A tryptophan on a loop is the most distinctive residue of this site, offering a broad ring beside a run of strands rich in aromatic side chains. The target was a leucine-rich repeat domain-containing protein from Oceanobacillus jeddahense, possibly just one domain of it, and the binder was a nanobody. All structures and binding effects here were computed, not measured, and may be mistaken.

Target sequence: MDENEISDVTPLSNLENLQWLHLDENAISDITPLSNLKNLEILFLNNNAISDLDSLTDLENLWQLGLDDNLIEDITPLKELSLMDMYIRLNGNKFNDDDTINYLRNSGAIVDYDPEERNWEEDETETLAPDEEETEDPGKPE

Starting nanobody: EVQLVESGGGLVQAGGSLRLSCVASGILTDDNDLAWYRQPPGNERDWVATILRDIIRYADSVKGRFTVSRDNAKNTLYLQMNSLEPEDTATYYCWDYQRDIWGQGTLVTVSS

A model of the two together, with the target as the first chain:
């Protein structure tokens, strides 16, 4: 559940009856052992060190998935999940992929994601209103 | 600062019913991910039910006996518990996932 220093989740791989698993605020990077937990409905992995989501694609009963504050650069594996009525948290990661976010939402998922909450490594030069005023021609003889 | 306060626990005979309430000191909407958990004496906390928008899910051990609902106008989450069994004896907690806040719990004791 915990704010422990858990990094190895292999001991969980044989608990196939689990319907929920709270592993927030640990040191997990490899979630491959969780791919066997086919009965999971709730999986919270916020504030870990996860980057690879391929192991989640077989968890067909998931409907709540917490992945805030991880190291994810590629969220396209999430497109393989059963997305209708699914709730996904993805803030504070390293991806910039509006197309995939839109795909998830259009497929029926509730995606808690705000691009202004993205990780500290993003360049701050991006704006909502890029330089459109620089295209104004200050004057030409006519 | 939001707080959650559970109430409605007590002693009940097996086969009986109780209704728990969880009142939030802040505004609740359908977008709040709210849940009931319970901790039996001497055991770990265990999931009971979750409500988010129109999505309602229950642990297998309570399906058909428990019903979760919310009344946003009263900032209140409810758990209706029917056909109670001694194994339902626990301290029941409500939880707001987005805010990561727990109530202090309300004790339910089911006697044979």
């Amino acid at each position: 559940m915990d704010e422990n220093e858990i990094s190895d989740v292999t001991p969980l791989s044989n608990l196939e009856n689990l319907q929920w698993l709270h592993l927030d605020e640990n040191a997990i990077s490899d979630i491959t052992p969780l791919s066997n937990l086919k009965n999971l409905e709730i999986l919270f992995l916020n504030n870990n060190a996860i980057s690879d989501l391929d192991s989640l694609t077989d968890l067909e009963n998931l409907w709540q998935l917490g992945l805030d504050d991880n190291l994810i650069e590629d969220i396209t594996p999430l497109k393989e999940l059963s997305l209708m009525d699914m709730y996904i948290r993805l803030n504070g990661n390293k991806f910039n992929d509006d197309d995939t976010i839109n795909y998830l939402r259009n497929s029926g998922a509730i995606v808690d994601y705000d691009p202004e909450e993205r990780n500290w490594e993003e360049d701050e030069t991006e704006t909502l209103a890029p330089d459109e005023e620089e295209t104004e021609d200050p004057g030409k003889p006519e | 600062e939001v707080q959650l306060v559970e109430s409605g626990g007590g002693l009940v005979q097996a086969g009986g019913s109780l209704r728990l309430s969880c009142v939030a000191s802040g505004i609740l909407t359908d977008d709040n991910d709210l849940a009931w958990y319970r901790q039996p004496p001497g055991n770990e906390r265990d999931w009971v039910a979750t409500i988010l928008r129109d999505i309602i899910r229950y642990a297998d051990s309570v399906k058909g006996r428990f019903t979760v609902s919310r009344d946003n106008a009263k900032n209140t989450l409810y758990l209706q518990m029917n056909s109670l069994e001694p194994e339902d004896t626990a301290t029941y907690y409500c939880w707001d996932y987005q805010r990561d806040i727990w109530g202090q719990g309300t004790l339910v004791t089911v006697s044979s």

Numbering is sequential along each chain, not by an antibody scheme. The loop tryptophan was the target's Trp63, and the binder's CDR2 gathered around it. The binder's framework residues Tyr37 and Trp47 covered the target's Trp20, with His22 and Ile42 alongside, while CDR3 lay over the target's Phe44, Tyr87 and Arg89. Each mutant was made from the running best and compared with it.

## Mutant 1: across the three CDRs

D33Y, R53M, W95Q and Y97V together were computed to be strongly unfavorable. In the starting binder, Asp33 of CDR1 hydrogen-bonded to the target's Gln64, and Arg53 of CDR2 lay against the target's Ile110. In CDR3, Trp95 covered the target's His22 and Phe44, and Tyr97 covered Phe44, Tyr87 and Arg89. The mutant could not be placed reliably. Losing both CDR3 rings may have been costly, but no swap could be blamed individually.

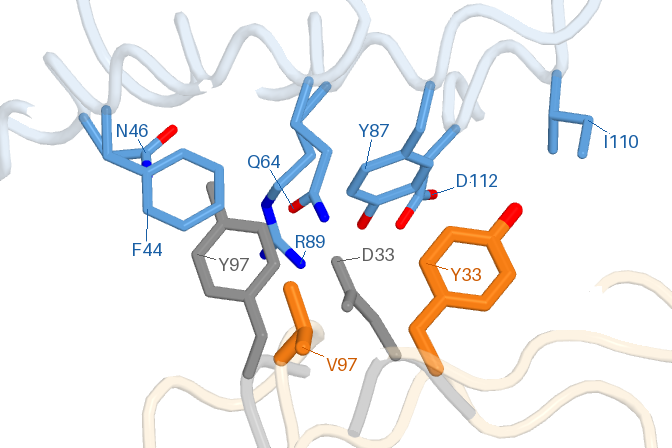
Y97V and D33Y near the target's Phe44, Gln64 and Tyr87, with old side chains gray, new ones orange and target residues blue. In every panel, a dashed line is a polar contact in that particular model; the text follows the consensus of the predictions, so the two can differ.

## Mutant 2: arginine at 97

With Y97R alone, the nanobody was predicted to bind much worse. Besides its packing, the binder's Tyr97 had hydrogen-bonded to the target's Asn46. No dependable pose emerged for the arginine, which would plausibly bring an unwelcome positive charge close to the target's Arg89.

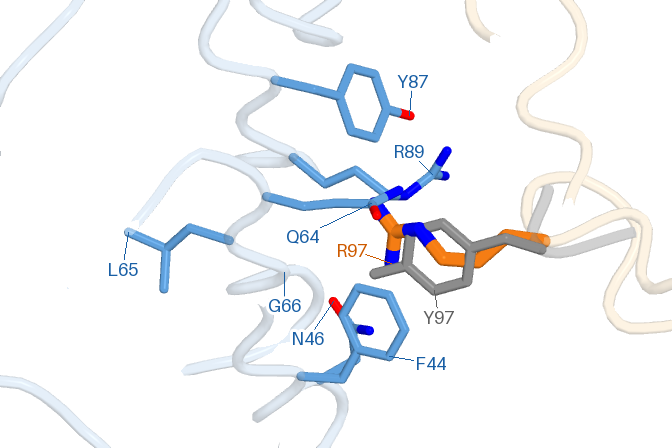
Y97R with the target's Phe44, Asn46, Tyr87 and Arg89.

## Mutant 3: tryptophan at 57

The predicted effect of R57W in CDR2 was strongly negative. The binder's Arg57 had rested along the target's Trp63, a pairing that suits a flat, positive guanidinium group. The mutant's placement was uncertain. A rigid indole may have fitted poorly, and it offered no charge to the target's nearby Glu41.

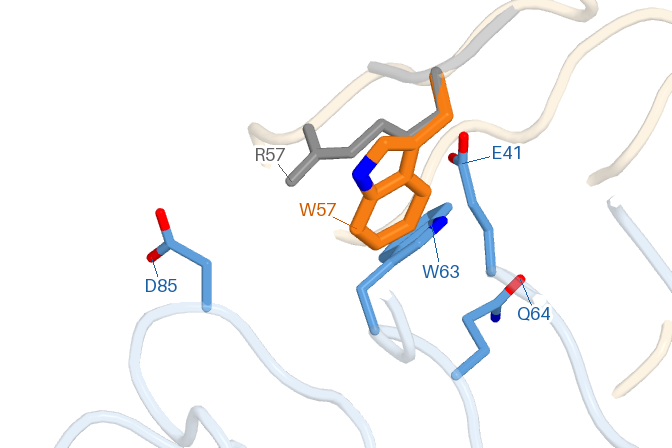
R57W laid onto the earlier design's pose, with the target's Glu41 and Trp63.

## Mutant 4: asparagine at 55

I55N in CDR2 left predicted binding about the same. Asparagine touched the target's Trp63 and Asp85 just as isoleucine had, and the binder's Arg57 gained a salt bridge to the target's Glu41. The position apparently did not need a hydrophobic side chain. The starting design remained the running best.

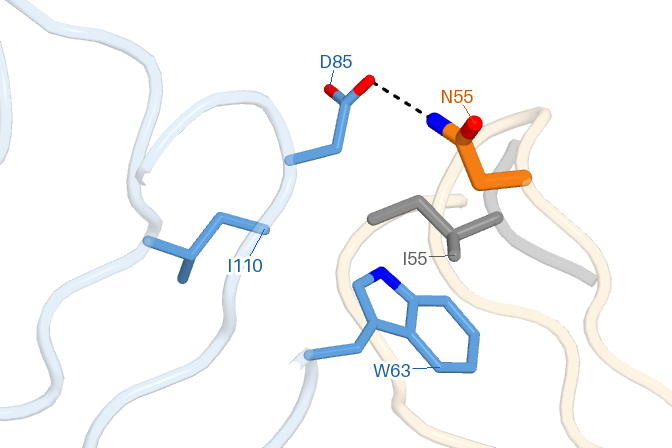
I55N with the target's Trp63 and Asp85.

## Mutant 5: phenylalanine at 55

I55F was predicted to destabilize the complex. The ring kept isoleucine's contacts with the target's Trp63 and Asp85 and reached Ile110 as well. Elsewhere, the binder's Asp33 gained a salt bridge to the target's Arg89, while the binder's Gln98 lost its hydrogen bond to the target's Tyr87. These contacts did not clearly explain the result, though the added bulk may have been awkward.

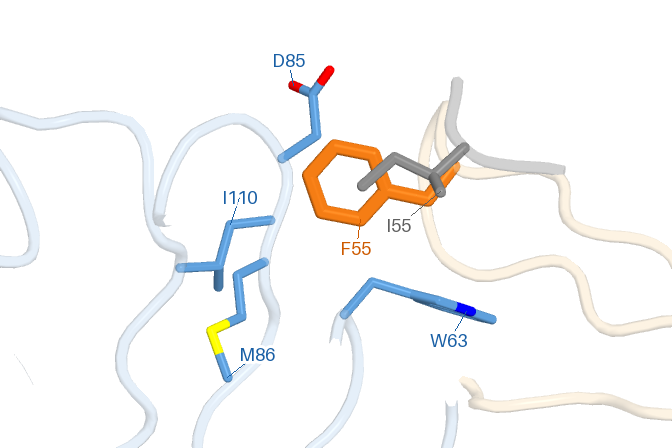
I55F with the target's Trp63, Asp85 and Ile110.

## Mutant 6: isoleucine at 97

The nanobody carrying Y97I was predicted to bind worse, and its position on the target was unresolved. Isoleucine is hydrophobic but lacks tyrosine's reach and its hydroxyl for the target's Asn46. In this background, it apparently could not make up for them.

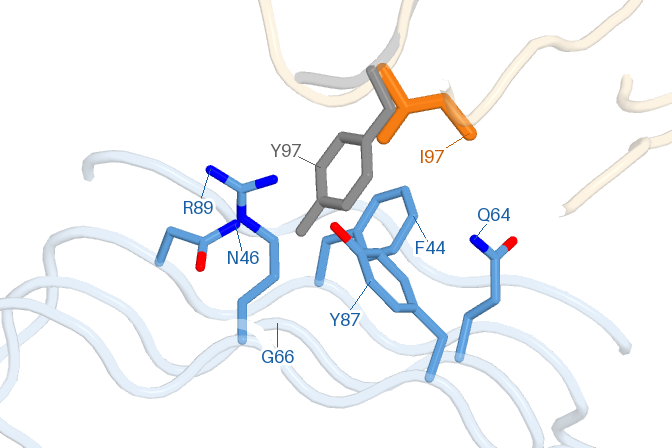
Y97I laid onto the earlier design's pose, with the target's Phe44, Asn46, Tyr87 and Arg89.

## Mutant 7: asparagine at 33

D33N in CDR1 was computed to be favorable and became the running best. Asparagine kept the hydrogen bond to the target's Gln64. The binder's Arg57 gained the salt bridge to the target's Glu41, and the binder's Gln98 lost its bond to the target's Tyr87. Both shifts had appeared in mutants that were no better, so a likelier explanation was charge: a neutral amide is cheaper to bury than a carboxylate, especially against an acidic protein.

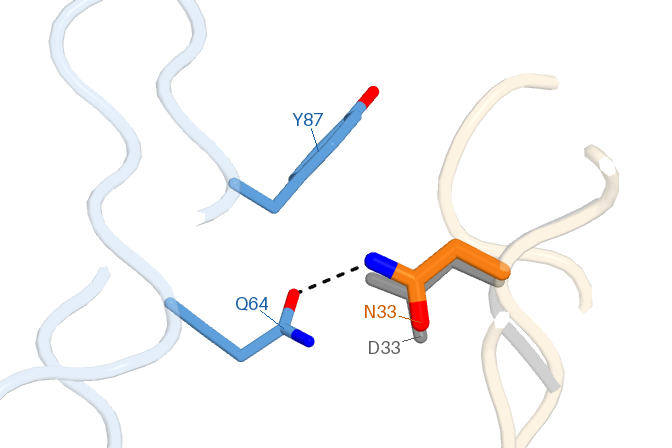
D33N with the target's Gln64 and Tyr87.

## Mutant 8: CDR2 and position 97

Combining T50S, R53V, I55P and Y97H was predicted to destabilize the complex severely. The binder's Thr50 and Ile55 had flanked the target's Trp63, Arg53 had met Ile110, and Tyr97 had covered the patch around Phe44. No trustworthy complex was obtained. Smaller side chains could have thinned the packing and proline could have distorted CDR2, but these effects were inseparable.

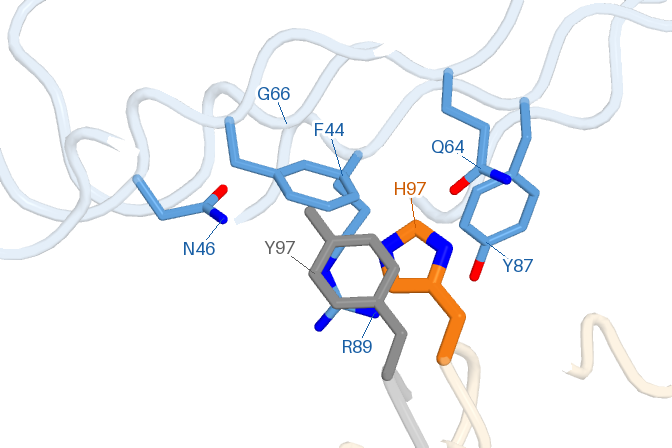
Y97H with the target's Phe44, Asn46, Tyr87 and Arg89.

## Mutant 9: positions 59 and 98

For A59G in CDR2 with Q98T in CDR3, the predicted effect was positive, and both were carried forward. Glycine, like alanine, only grazed the target's Gln19. The binder's Gln98 had leaned on the target's Tyr87, whereas threonine just brushed Tyr87 and Arg89. Such light contacts did not explain the gain, and neither swap was tested alone.

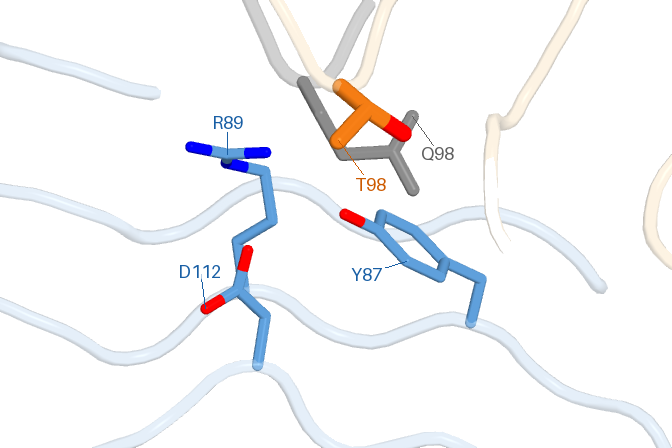
Q98T with the target's Tyr87, Arg89 and Asp112.

## Mutant 10: CDR2 and CDR3

T50L, Y58Q, W95Q and T98D gave a nanobody predicted to bind far worse, with no credible pose. The binder's Tyr58 and Thr98 had touched the target only lightly, while Thr50 had met the target's Trp63 and Trp95 had covered His22 and Phe44. Changes at those last two binder positions were therefore the likelier causes, though unproven.

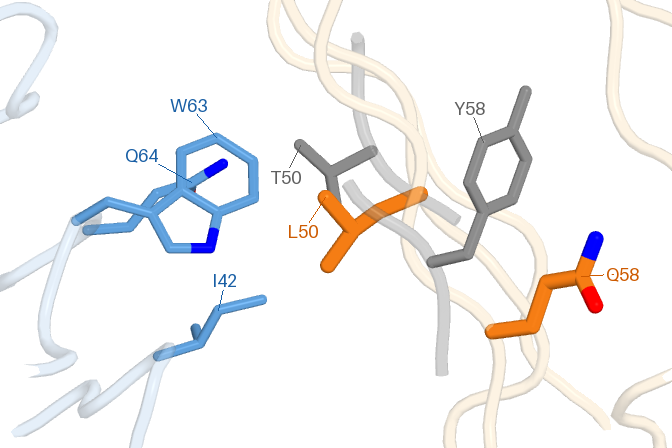
T50L and Y58Q with the target's Ile42, Trp63 and Gln64.

## Mutant 11: isoleucine at 50

T50I in CDR2 was computed to be highly unfavorable. Isoleucine kept threonine's contact with the target's Trp63 and added Ile42. However, the binder's Tyr37 lost both its packing and its hydrogen bond with the target's His22, and the binder's Trp47 left the target's Gln19. The larger side chain seemingly acted as a wedge, gaining a local contact while lifting the framework away.

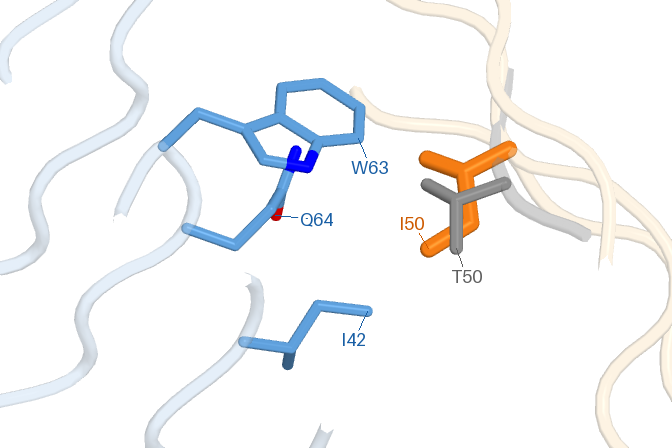
T50I with the target's Ile42, Trp63 and Gln64.

## Mutant 12: glutamate at 55

The predicted effect of I55E was about neutral, and it was not kept. Glutamate still lay against the target's Trp63 but put a negative charge near Asp85, while the binder's Leu52 gained contact with Trp63. Repulsion and new packing may have offset each other.

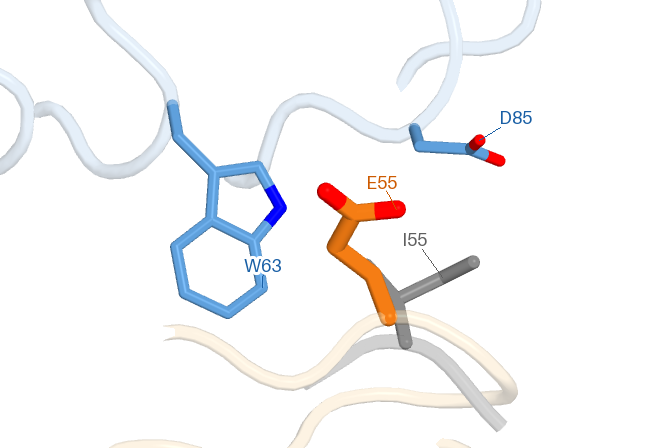
I55E with the target's Trp63 and Asp85.

## Mutant 13: CDR2 and the ring at 97

Together, T50S, L52M, R53H and Y97F were predicted to destabilize the complex greatly. The binder's Ser50 still touched the target's Trp63, His53 still met Ile110, and Met52 added Trp63 to leucine's contacts with Tyr87 and Ile110. The binder's Phe97 retained tyrosine's packing but could not hydrogen-bond to the target's Asn46. That loss, or the missing positive charge at 53, may have contributed, but the largely preserved contacts did not explain so large a drop.

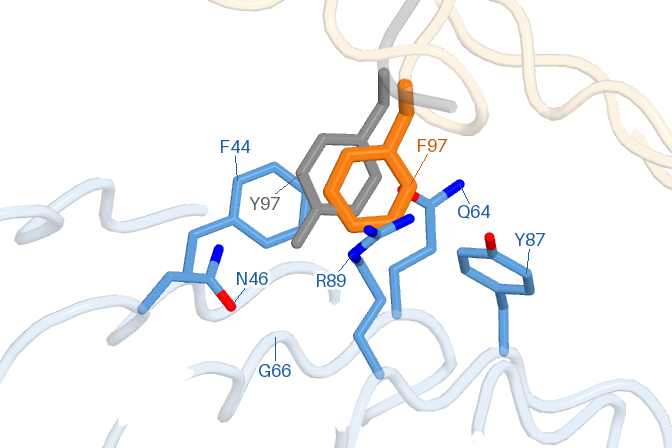
Y97F with the target's Phe44, Asn46, Tyr87 and Arg89.

## Mutant 14: aspartate at 97

Y97D was computed to be unfavorable. Aspartate formed a salt bridge with the target's Arg89 and a hydrogen bond with Tyr87, but gave up tyrosine's packing, including that against Phe44, and its bond to Asn46. Complementary charge apparently could not repay the loss of nonpolar cover.

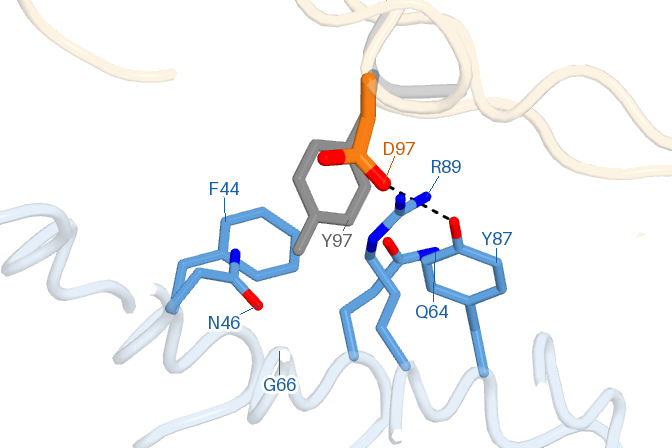
Y97D with the target's Phe44, Tyr87 and Arg89.

## Mutant 15: along CDR2

The mutant with T50I, I55L, Y58H and G59T was predicted to bind much worse. The binder's Ile50 again reached the target's Ile42, and the same framework contacts with His22 and Gln19 disappeared. The binder's Leu55 kept the target's Asp85 but lost Trp63, and His58 and Thr59 had no lasting contact. The resemblance to T50I alone suggested that this swap did much of the damage.

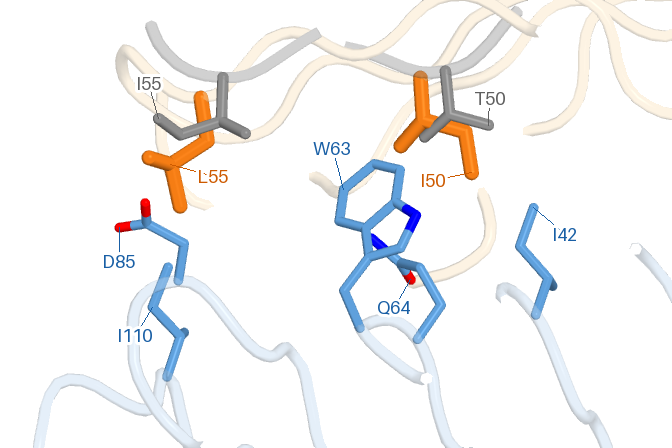
T50I and I55L with the target's Ile42, Trp63 and Asp85.

## Mutant 16: positions 55, 56, 59 and 97

I55N, I56D, G59V and Y97I together were predicted to stabilize the complex, and all entered the running best. The binder's Asn55 stayed against the target's Trp63 and now hydrogen-bonded to Asp85, which isoleucine could not do. Position 56 made no stable contact before or after, and Val59 skimmed the target's Gln19 and Trp20. The binder's Ile97 covered the target's Phe44 and Tyr87 but no longer reached Asn46 or Arg89. New packing joined the binder's Asp31, Asp46 and Leu52 to the target's Ile110, Trp20 and Trp63, respectively.

In the starting design, I55N alone had been predicted to be neutral and Y97I alone unfavorable. The gain could not be assigned to one swap, and a swap's value may have depended on its background.

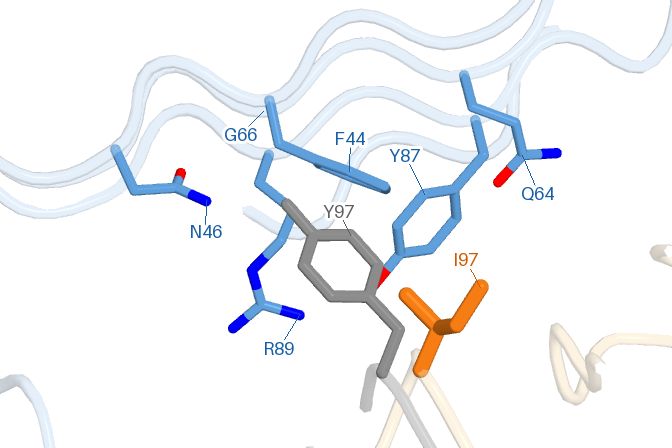
Y97I with the target's Phe44, Asn46, Tyr87 and Arg89.

## Mutant 17: CDR1 and CDR2

The predicted effect of N33Q, L52Y, R53N and R57S was sharply negative. In the running best, the binder's Asn33 bonded to the target's Gln64, and Leu52 nestled among Trp63, Tyr87 and Ile110. The binder's Arg53 formed a salt bridge with the target's Asp85 and bonded to the Gly108 backbone, while Arg57 did likewise with Glu41 and the Asn61 backbone. The mutant could not be positioned with confidence. Removing both arginines was a plausible cause, as was crowding at 33 and 52.

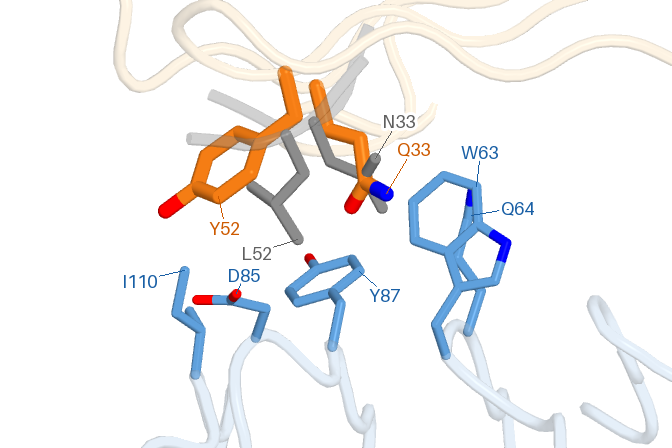
L52Y and N33Q with the target's Trp63, Gln64, Tyr87 and Ile110.

## Mutant 18: asparagine at 98

T98N made little difference to predicted binding and was not kept. The binder's Thr98 hydrogen-bonded to the target's Arg89 through its backbone, and asparagine preserved that bond while adding contact with Tyr87. A backbone interaction can survive a change of side chain, which probably explained the tolerance.

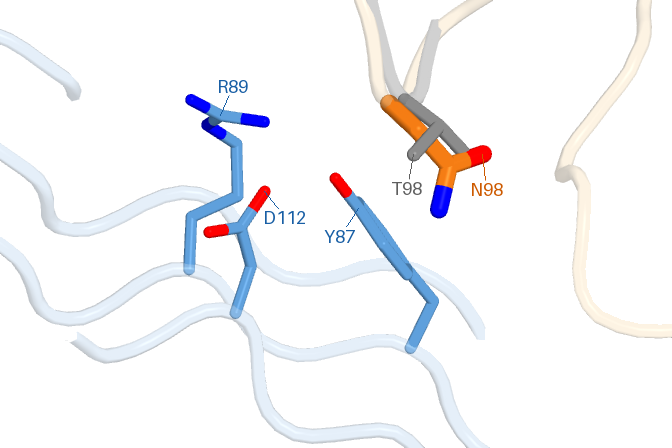
T98N with the target's Tyr87, Arg89 and Asp112.

## The overall best and what the target favored

Mutant 16 was the best design, differing from the start by D33N, I55N, I56D, A59V, Y97I and Q98T. It was predicted to bind far better than the starting nanobody, with a confidently modelled interface.

Final nanobody: EVQLVESGGGLVQAGGSLRLSCVASGILTDDNNLAWYRQPPGNERDWVATILRDNDRYVDSVKGRFTVSRDNAKNTLYLQMNSLEPEDTATYYCWDITRDIWGQGTLVTVSS

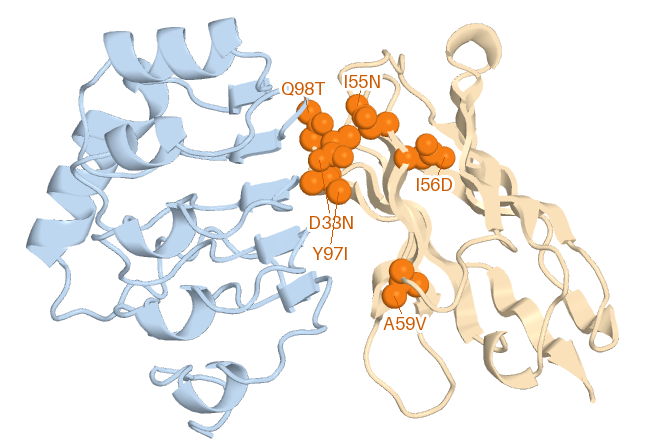
The whole final complex, with the target pale blue, the binder pale orange and side chains that differ from the start as orange spheres.

The predictions favored aromatic and nonpolar cover over the target's strands. The binder's Tyr37, Trp47 and Trp95 supplied it across the target's Trp20, His22, Ile42 and Phe44, although none was changed on its own. Position 97 did best with a side chain covering the target's Phe44 and Tyr87: tyrosine, or isoleucine in the final combination.

Around the target's Trp63, the favored binder had a compact threonine at 50, leucine at 52, and arginines at 53 and 57 facing the target's Asp85 and Glu41. A neutral asparagine at 33 suited the target's Gln64, while 55 and 98 accepted small polar side chains. The predictions argued against enlarging 50, placing a bulky ring at 55 or 57, putting either charge at 97, and gaining a local contact at the expense of the framework's hold on the target's His22.